Mutations in a minibinder against a DUF4242 domain-containing protein

The target is a DUF4242 domain-containing protein from Alphaproteobacteria bacterium TMED194.

Target sequence: MKHFICTHTFHSEDTKKAYFEDNKDITSKEWFASVEGEKVKCIQHWLGDQDFWFCHWIAESENQIHEKLEAIGADKLFLTMAQEMGVYATSDEPNKKLYS

Starting binder sequence: MTAEEAIRTGTIEEVKAKIEELVRGSKERREKWELKYPTMKRLARQMAEANPFLTEEELLLFFLKKFLKRMAYVAAKQ

In silico complex, binder last:
Amino acid sequence: MKHFICTHTFHSEDTKKAYFEDNKDITSKEWFASVEGEKVKCIQHWLGDQDFWFCHWIAESENQIHEKLEAIGADKLFLTMAQEMGVYATSDEPNKKLYS
Amino acid sequence: MTAEEAIRTGTIEEVKAKIEELVRGSKERREKWELKYPTMKRLARQMAEANPFLTEEELLLFFLKKFLKRMAYVAAKQ
Repeated sequence: MKHFICTHTFHSEDTKKAYFEDNKDITSKEWFASVEGEKVKCIQHWLGDQDFWFCHWIAESENQIHEKLEAIGADKLFLTMAQEMGVYATSDEPNKKLYS
Repeated sequence: MTAEEAIRTGTIEEVKAKIEELVRGSKERREKWELKYPTMKRLARQMAEANPFLTEEELLLFFLKKFLKRMAYVAAKQ
């Protein structure tokens, strides 16, 4: 499984409004479950005060991220640009070899 | 110019031309292109304004190359 930082932005103010109305009561558990599949999932979702945001995805390929988002209708609401990251490190894994 | 060559070394116009070639024969791919190209342009502007380290043109070219790679993959499956 590979790690990706995905950058997202809404296609328009209309898709942004539709997204937040559709998801106004969604919990974190429900949100992450909606984007999980056998070989793809989102594990972190970061919204800031900019019109674009980031997510951390794990997938076998970049195409699986696009396919998941297409399947749930999200691709029609926002653009996704996936960048594979060759090194993923967390303080919770202090002994993992950092660089190969 | 092939898709691989455009991804490696293409200018914005060369990458756009290859994308347009790949989407011409598919309503689905054309609709994705029409939806996403204005969005990629806006994202490039937004990111360049937030982080002046990269230019809007450099960001747009990067996004277009990623889109071309995606369309080449989709076309090969169809």

Binding was never measured; every structure and outcome here is a computed prediction.

1. Glutamine in place of Arg42 and histidine in place of Ala50 on the binder: predicted binding rises over the starting design. Gln42 keeps a hydrogen bond to the backbone of target Phe10 but loses the one to His11, while His50, like alanine, rests against target Phe52. These contacts do not explain the gain. The variant becomes the incumbent.

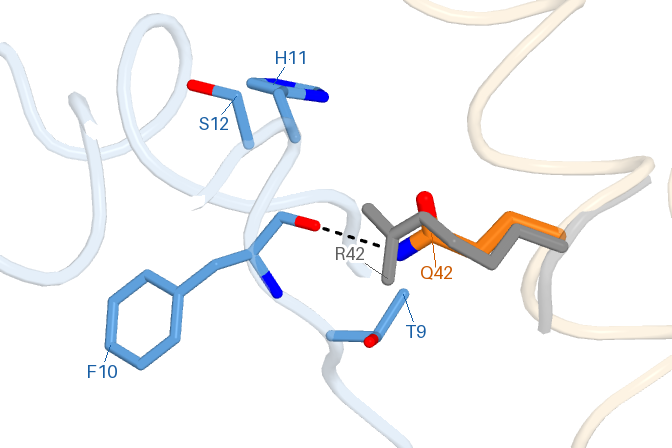
Glutamine in place of Arg42 near target Thr9, Phe10, His11 and Ser12, with the old side chain gray, the new one orange and target residues blue. Only one of the repeated predictions is pictured each time, with dashes for its possible hydrogen bonds; some don't hold up in repeat predictions, and the text doesn't count them.

2. With leucine in place of Arg70 and tryptophan in place of Tyr73, modelled affinity declines sharply from the incumbent. Leu70 still touches target His66 but cannot reproduce arginine's hydrogen bond to Asn63 or salt bridge to Glu70. Trp73 preserves the contact with target Asn63, so the lost polar bonds are the likelier cause.

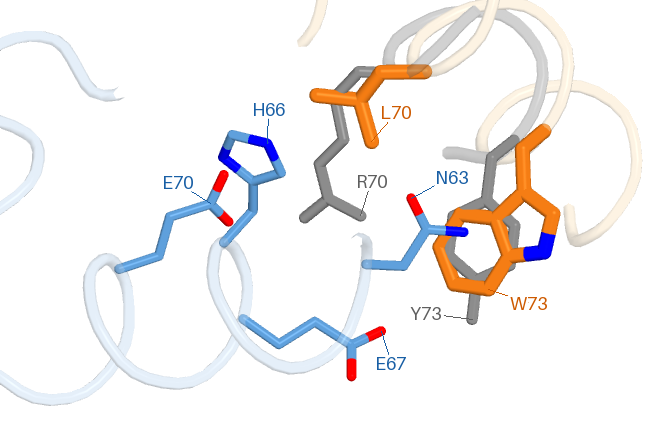
Leucine in place of Arg70 and tryptophan in place of Tyr73, with target Asn63, His66, Glu67 and Glu70.

3. Given arginine in place of Leu35 and phenylalanine in place of Met47, the variant is expected to fall short of the incumbent. Arg35 adds a salt bridge to target Asp75, and Phe47 reaches target Thr7 as well as Phe52. However, binder Gln42, Leu43 and Gln46 lose contacts with target Phe10, Leu79 and Thr9, respectively, suggesting that the larger side chains disturb their helix's fit.

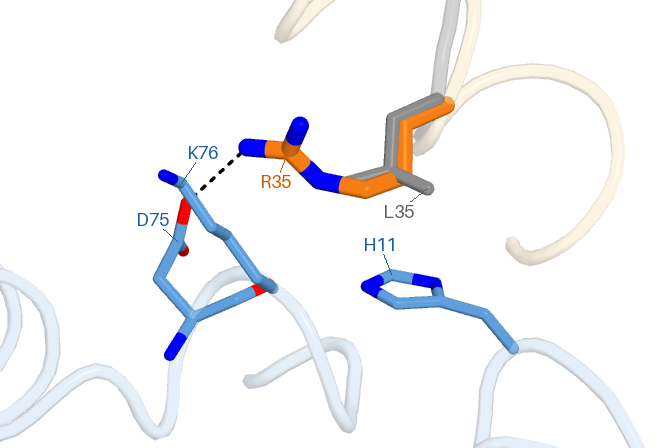
Arginine in place of Leu35, with target His11, Asp75 and Lys76.

4. Phenylalanine in place of Met47 and isoleucine in place of Lys66 lower predicted binding greatly. Phe47 meets target Thr7, Phe52 and Phe54. Ile66 retains contact with target Met81 but gives up lysine's salt bridge to Glu62 and hydrogen bond to the Ala82 backbone. This may explain the steeper drop than in the previous Phe47 variant.

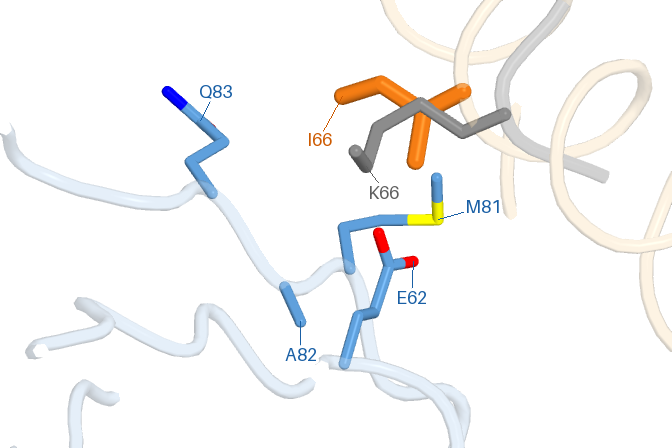
Isoleucine in place of Lys66, with target Glu62, Met81, Ala82 and Gln83.

5. For glutamate in place of Leu35 and asparagine in place of Gln46, computed affinity declines from the incumbent. Glu35 stays against target His11 but brings a negative charge close to Asp75, where repulsion is plausible. The shorter Asn46 hydrogen-bonds to target Asp51 instead of Thr9.

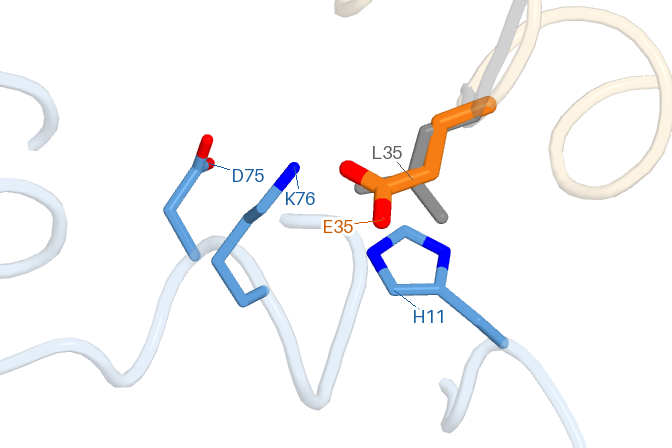
Glutamate in place of Leu35, with target His11, Asp75 and Lys76.

6. Given arginine in place of Gln42 and asparagine in place of Gln46, the variant is expected to surpass the incumbent. The restored Arg42 bonds to the backbone of target Phe10 and His11 and now forms a salt bridge with Asp51, which Asn46 also engages. The pair seems well matched to this acidic loop residue, and the result points to Glu35 as the previous variant's likely liability. Both mutations are carried forward.

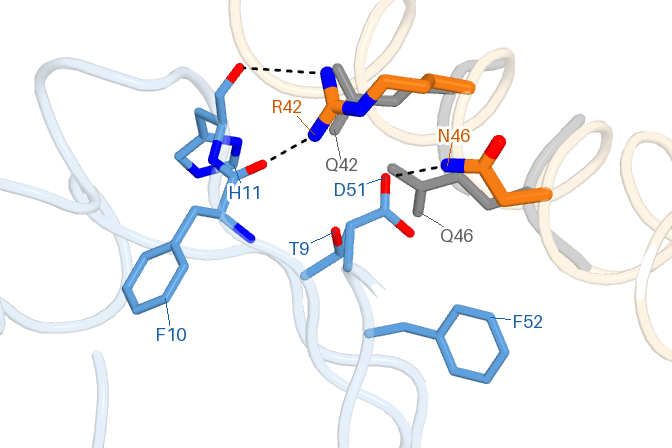
Arginine in place of Gln42 and asparagine in place of Gln46, with target Thr9, Phe10, His11, Asp51 and Phe52.

7. Arginine in place of both Lys32 and Lys77 leaves predicted binding essentially flat. Arg32 maintains the salt bridge to target Glu70, whereas Arg77 only grazes Glu67, lysine's former partner. The latter pairing appears to contribute little, and the incumbent stays.

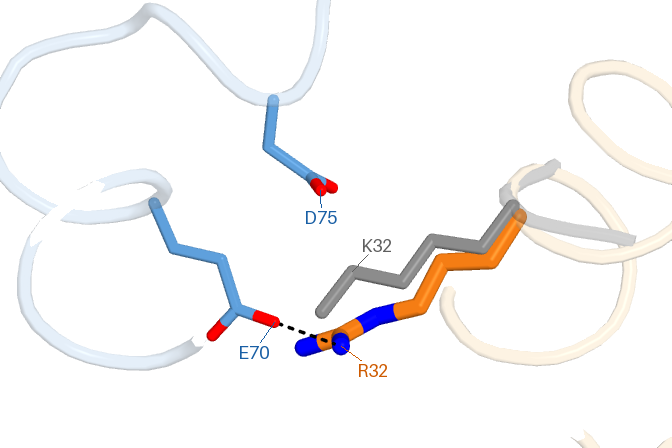
Arginine in place of Lys32, with target Glu70 and Asp75.

8. With leucine in place of Phe62 and serine in place of Lys77, modelled affinity hardly departs from the incumbent. Phe62 only brushed target Gln83, and neither new residue makes lasting contact. The salt bridges from binder positions 77 and 66 to target Glu67 and Glu62 both disappear, so neither seems essential alone. The mutations are not retained.

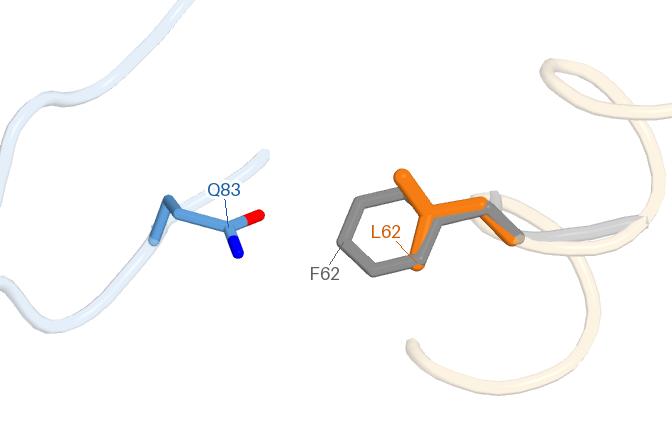
Leucine in place of Phe62, with target Gln83.

9. Given isoleucine in place of Leu35 and proline in place of Tyr73, the variant is expected to fall far short of the incumbent. Ile35 keeps target His11 but loses Lys76. Pro73 abandons tyrosine's contact with target Asn63 and hydrogen bond to Glu67, and binder Arg70 also releases Asn63. Proline lacks a backbone amide hydrogen and may distort this fourth helix.

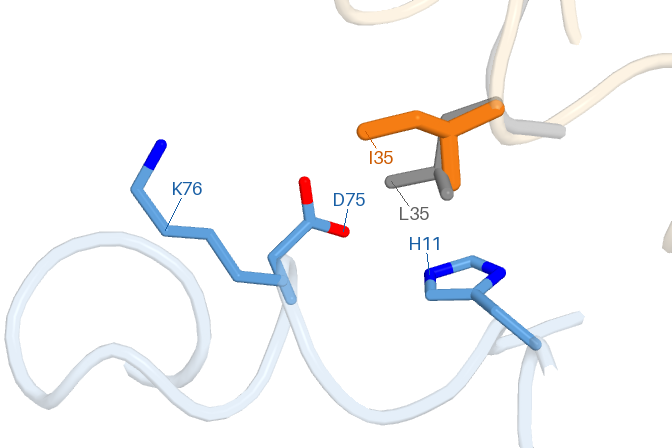
Isoleucine in place of Leu35, with target His11, Asp75 and Lys76.

10. Leucine in place of Met40 and tyrosine in place of Arg70 reduce predicted binding. Leu40 preserves the hydrophobic contacts with target Leu79 and Met81. Tyr70 lies along target Asn63, His66 and Glu70, but offers Glu70 a neutral hydrogen bond instead of a salt bridge. Binder Lys32 also loses its bridge to that glutamate, which apparently prefers positive partners.

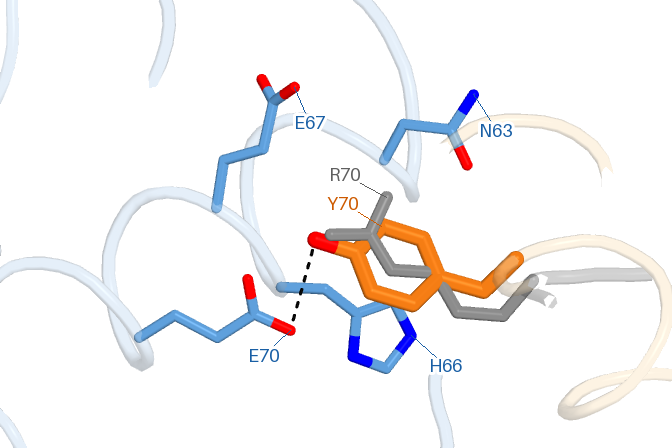
Tyrosine in place of Arg70, with target Asn63, His66, Glu67 and Glu70.

11. For asparagine in place of Thr39 and isoleucine in place of Phe63, computed affinity declines steeply. Asn39 keeps threonine's contacts with target His11 and Leu79 and adds backbone hydrogen bonds to Thr9 and Phe10. Ile63 still touches target Met81, but binder Met40 no longer does. Poorer packing there without the aromatic ring is a possible cause, though the contacts leave this uncertain.

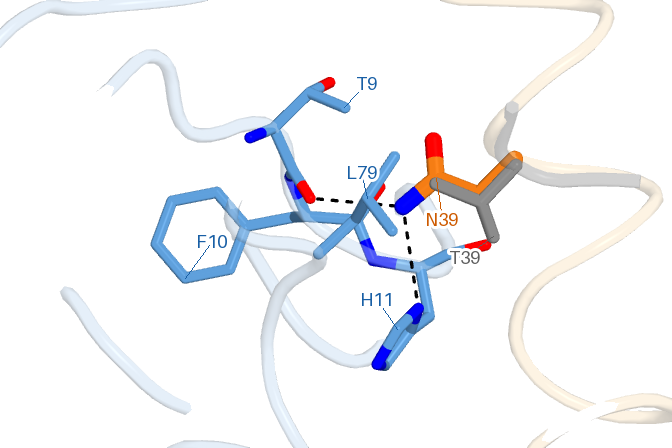
Asparagine in place of Thr39, with target Thr9, Phe10, His11 and Leu79.

12. Given alanine in place of His50 and tyrosine in place of Phe63, the variant is expected to surpass the incumbent. Ala50 keeps target Phe52 while dropping Gln50, and Tyr63 maintains an aromatic ring against Met81, with no new hydrogen bond. Binder Arg42 gains a hydrogen bond to target Thr9 and binder Met47 reaches Phe54, perhaps reflecting a closer fit. Neither mutation can be credited alone; both are carried forward.

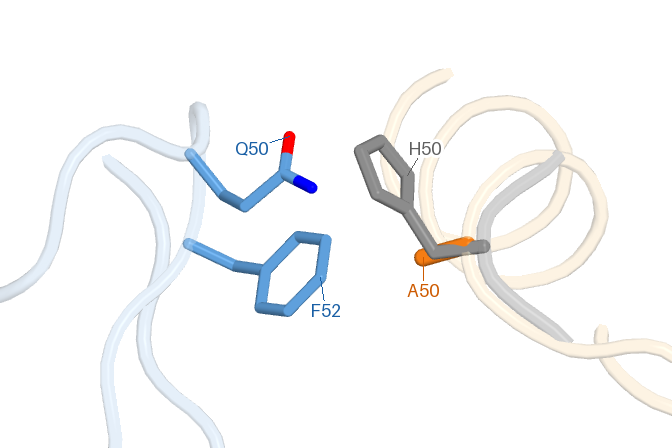
Alanine in place of His50, with target Gln50 and Phe52.

13. Histidine in place of Leu43 and methionine in place of Arg70 send predicted binding far down. His43 hydrogen-bonds to target Thr7 and Thr9 but loses leucine's contact with Phe52. Met70 touches only target His66, forfeiting Asn63 and Glu70. Either a polar ring at a nonpolar contact or the missing charge could be responsible.

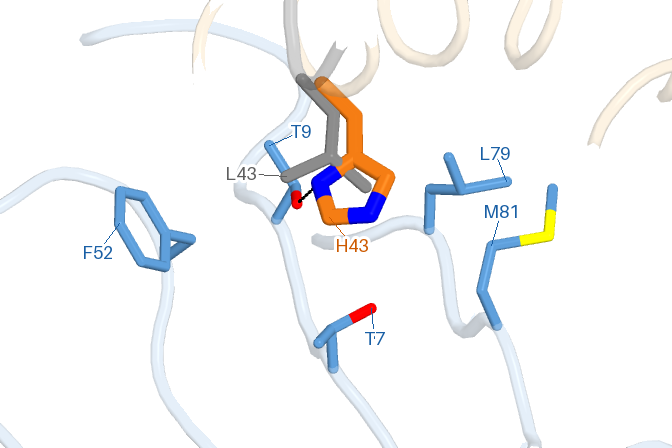
Histidine in place of Leu43, with target Thr7, Thr9, Phe52, Leu79 and Met81.

14. With glutamine in place of Leu43 and leucine in place of Met47, modelled affinity declines from the incumbent. Gln43 loses target Thr7, while Leu47 loses Phe54 and scarcely reaches Phe52. Binder Asn46 also releases target Asp51. This patch of the target's sheet seems to suit leucine's nonpolar bulk and methionine's flexible reach better.

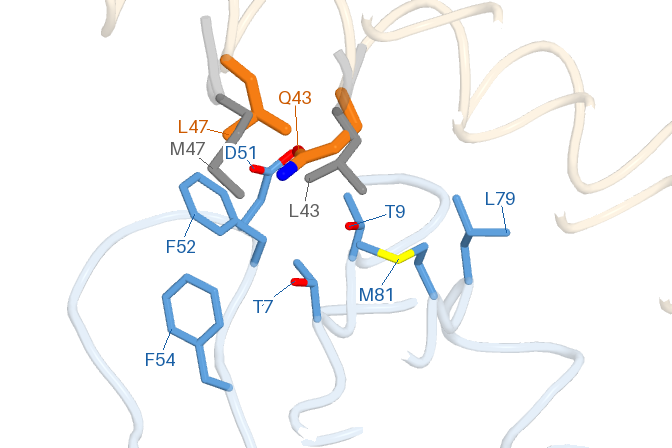
Glutamine in place of Leu43 and leucine in place of Met47, with target Thr7, Thr9, Asp51, Phe52, Phe54, Leu79 and Met81.

15. Given leucine in place of Lys36 and proline in place of Ala50, the variant is expected to fall short of the incumbent. Leu36 keeps target Leu79 but loses the salt bridge to Asp75, although binder Lys32 picks that partner up. Pro50 leaves target Phe52 and may strain the binder's third helix.

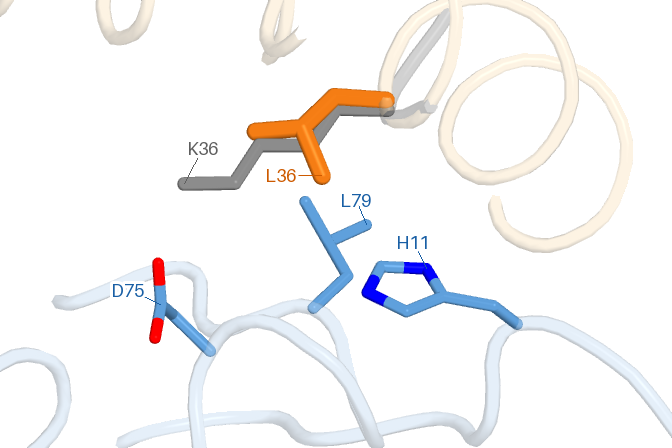
Leucine in place of Lys36, with target His11, Asp75 and Leu79.

16. Arginine in place of Lys36 and alanine in place of Leu43 lower predicted binding greatly. Arg36 forms salt bridges with target Glu70 as well as Asp75. Ala43, however, loses target Thr7 and Phe52, and binder Met40 and Met47 slip off Met81 and Phe52, respectively. The added charge pairing probably cannot offset the hollowed hydrophobic center.

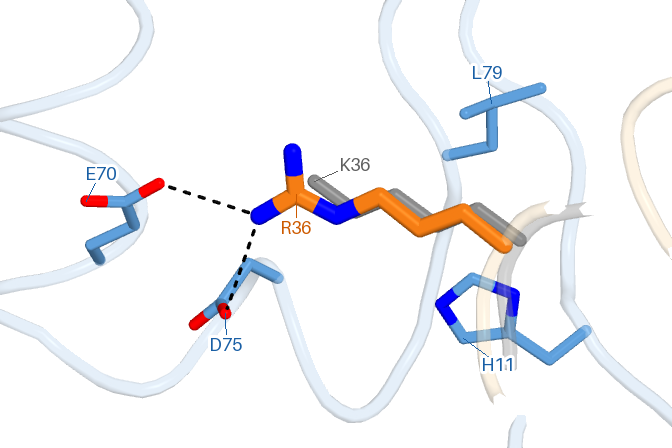
Arginine in place of Lys36, with target His11, Glu70, Asp75 and Leu79.

17. For valine in place of Thr39 and phenylalanine in place of Tyr63, computed affinity declines from the incumbent. Valine resembles threonine in shape but has no hydroxyl to bond to target His11. Phe63 still meets target Met81, while binder Met47 loses Phe54. Each mutation removes a hydroxyl, and their effects cannot be separated.

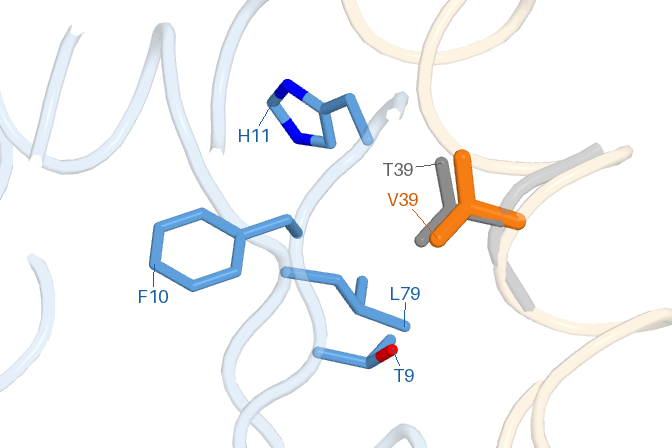
Valine in place of Thr39, with target Thr9, Phe10, His11 and Leu79.

Variant 12 is the best overall and is predicted to bind far better than the starting design. It differs from the start only by asparagine in place of Gln46 and tyrosine in place of Phe63.

Final binder sequence: MTAEEAIRTGTIEEVKAKIEELVRGSKERREKWELKYPTMKRLARNMAEANPFLTEEELLLFYLKKFLKRMAYVAAKQ

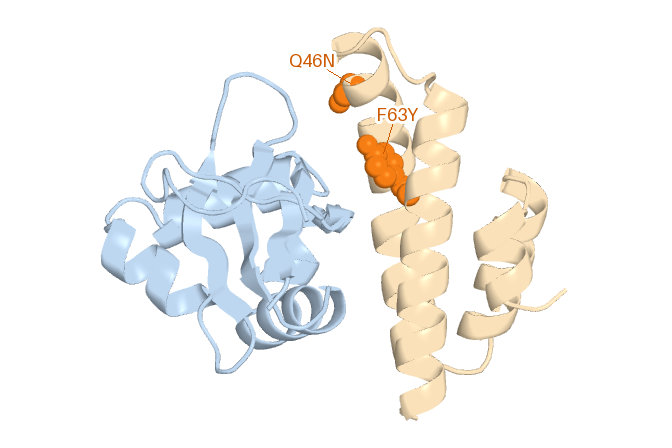
The final complex, with the target pale blue, the binder pale orange and side chains that differ from the start as orange spheres.

Because mutations came in pairs, preferences at single positions are inferences. The predictions favor a hydrophobic center, with binder Met40, Leu43, Met47 and an aromatic residue at 63, preferably tyrosine, covering target Thr7, Thr9, Phe52, Phe54, Leu79 and Met81. Around it they favor specific polar partners from the binder: Thr39 for target His11, Arg42 and Asn46 for Asp51, Lys36 for Asp75, Lys66 for Glu62 and the Ala82 backbone, and Arg70 with Tyr73 for Asn63, Glu67 and Glu70. Binder positions 62 and 77 appear tolerant, and 32 accepts either lysine or arginine.

The predictions disfavor small or polar residues at binder position 43, phenylalanine at 47, uncharged residues at 66 or 70, charged residues in place of Leu35, and proline in the contacting helices. Extra hydrogen bonds or salt bridges did not rescue variants whose central packing was weakened.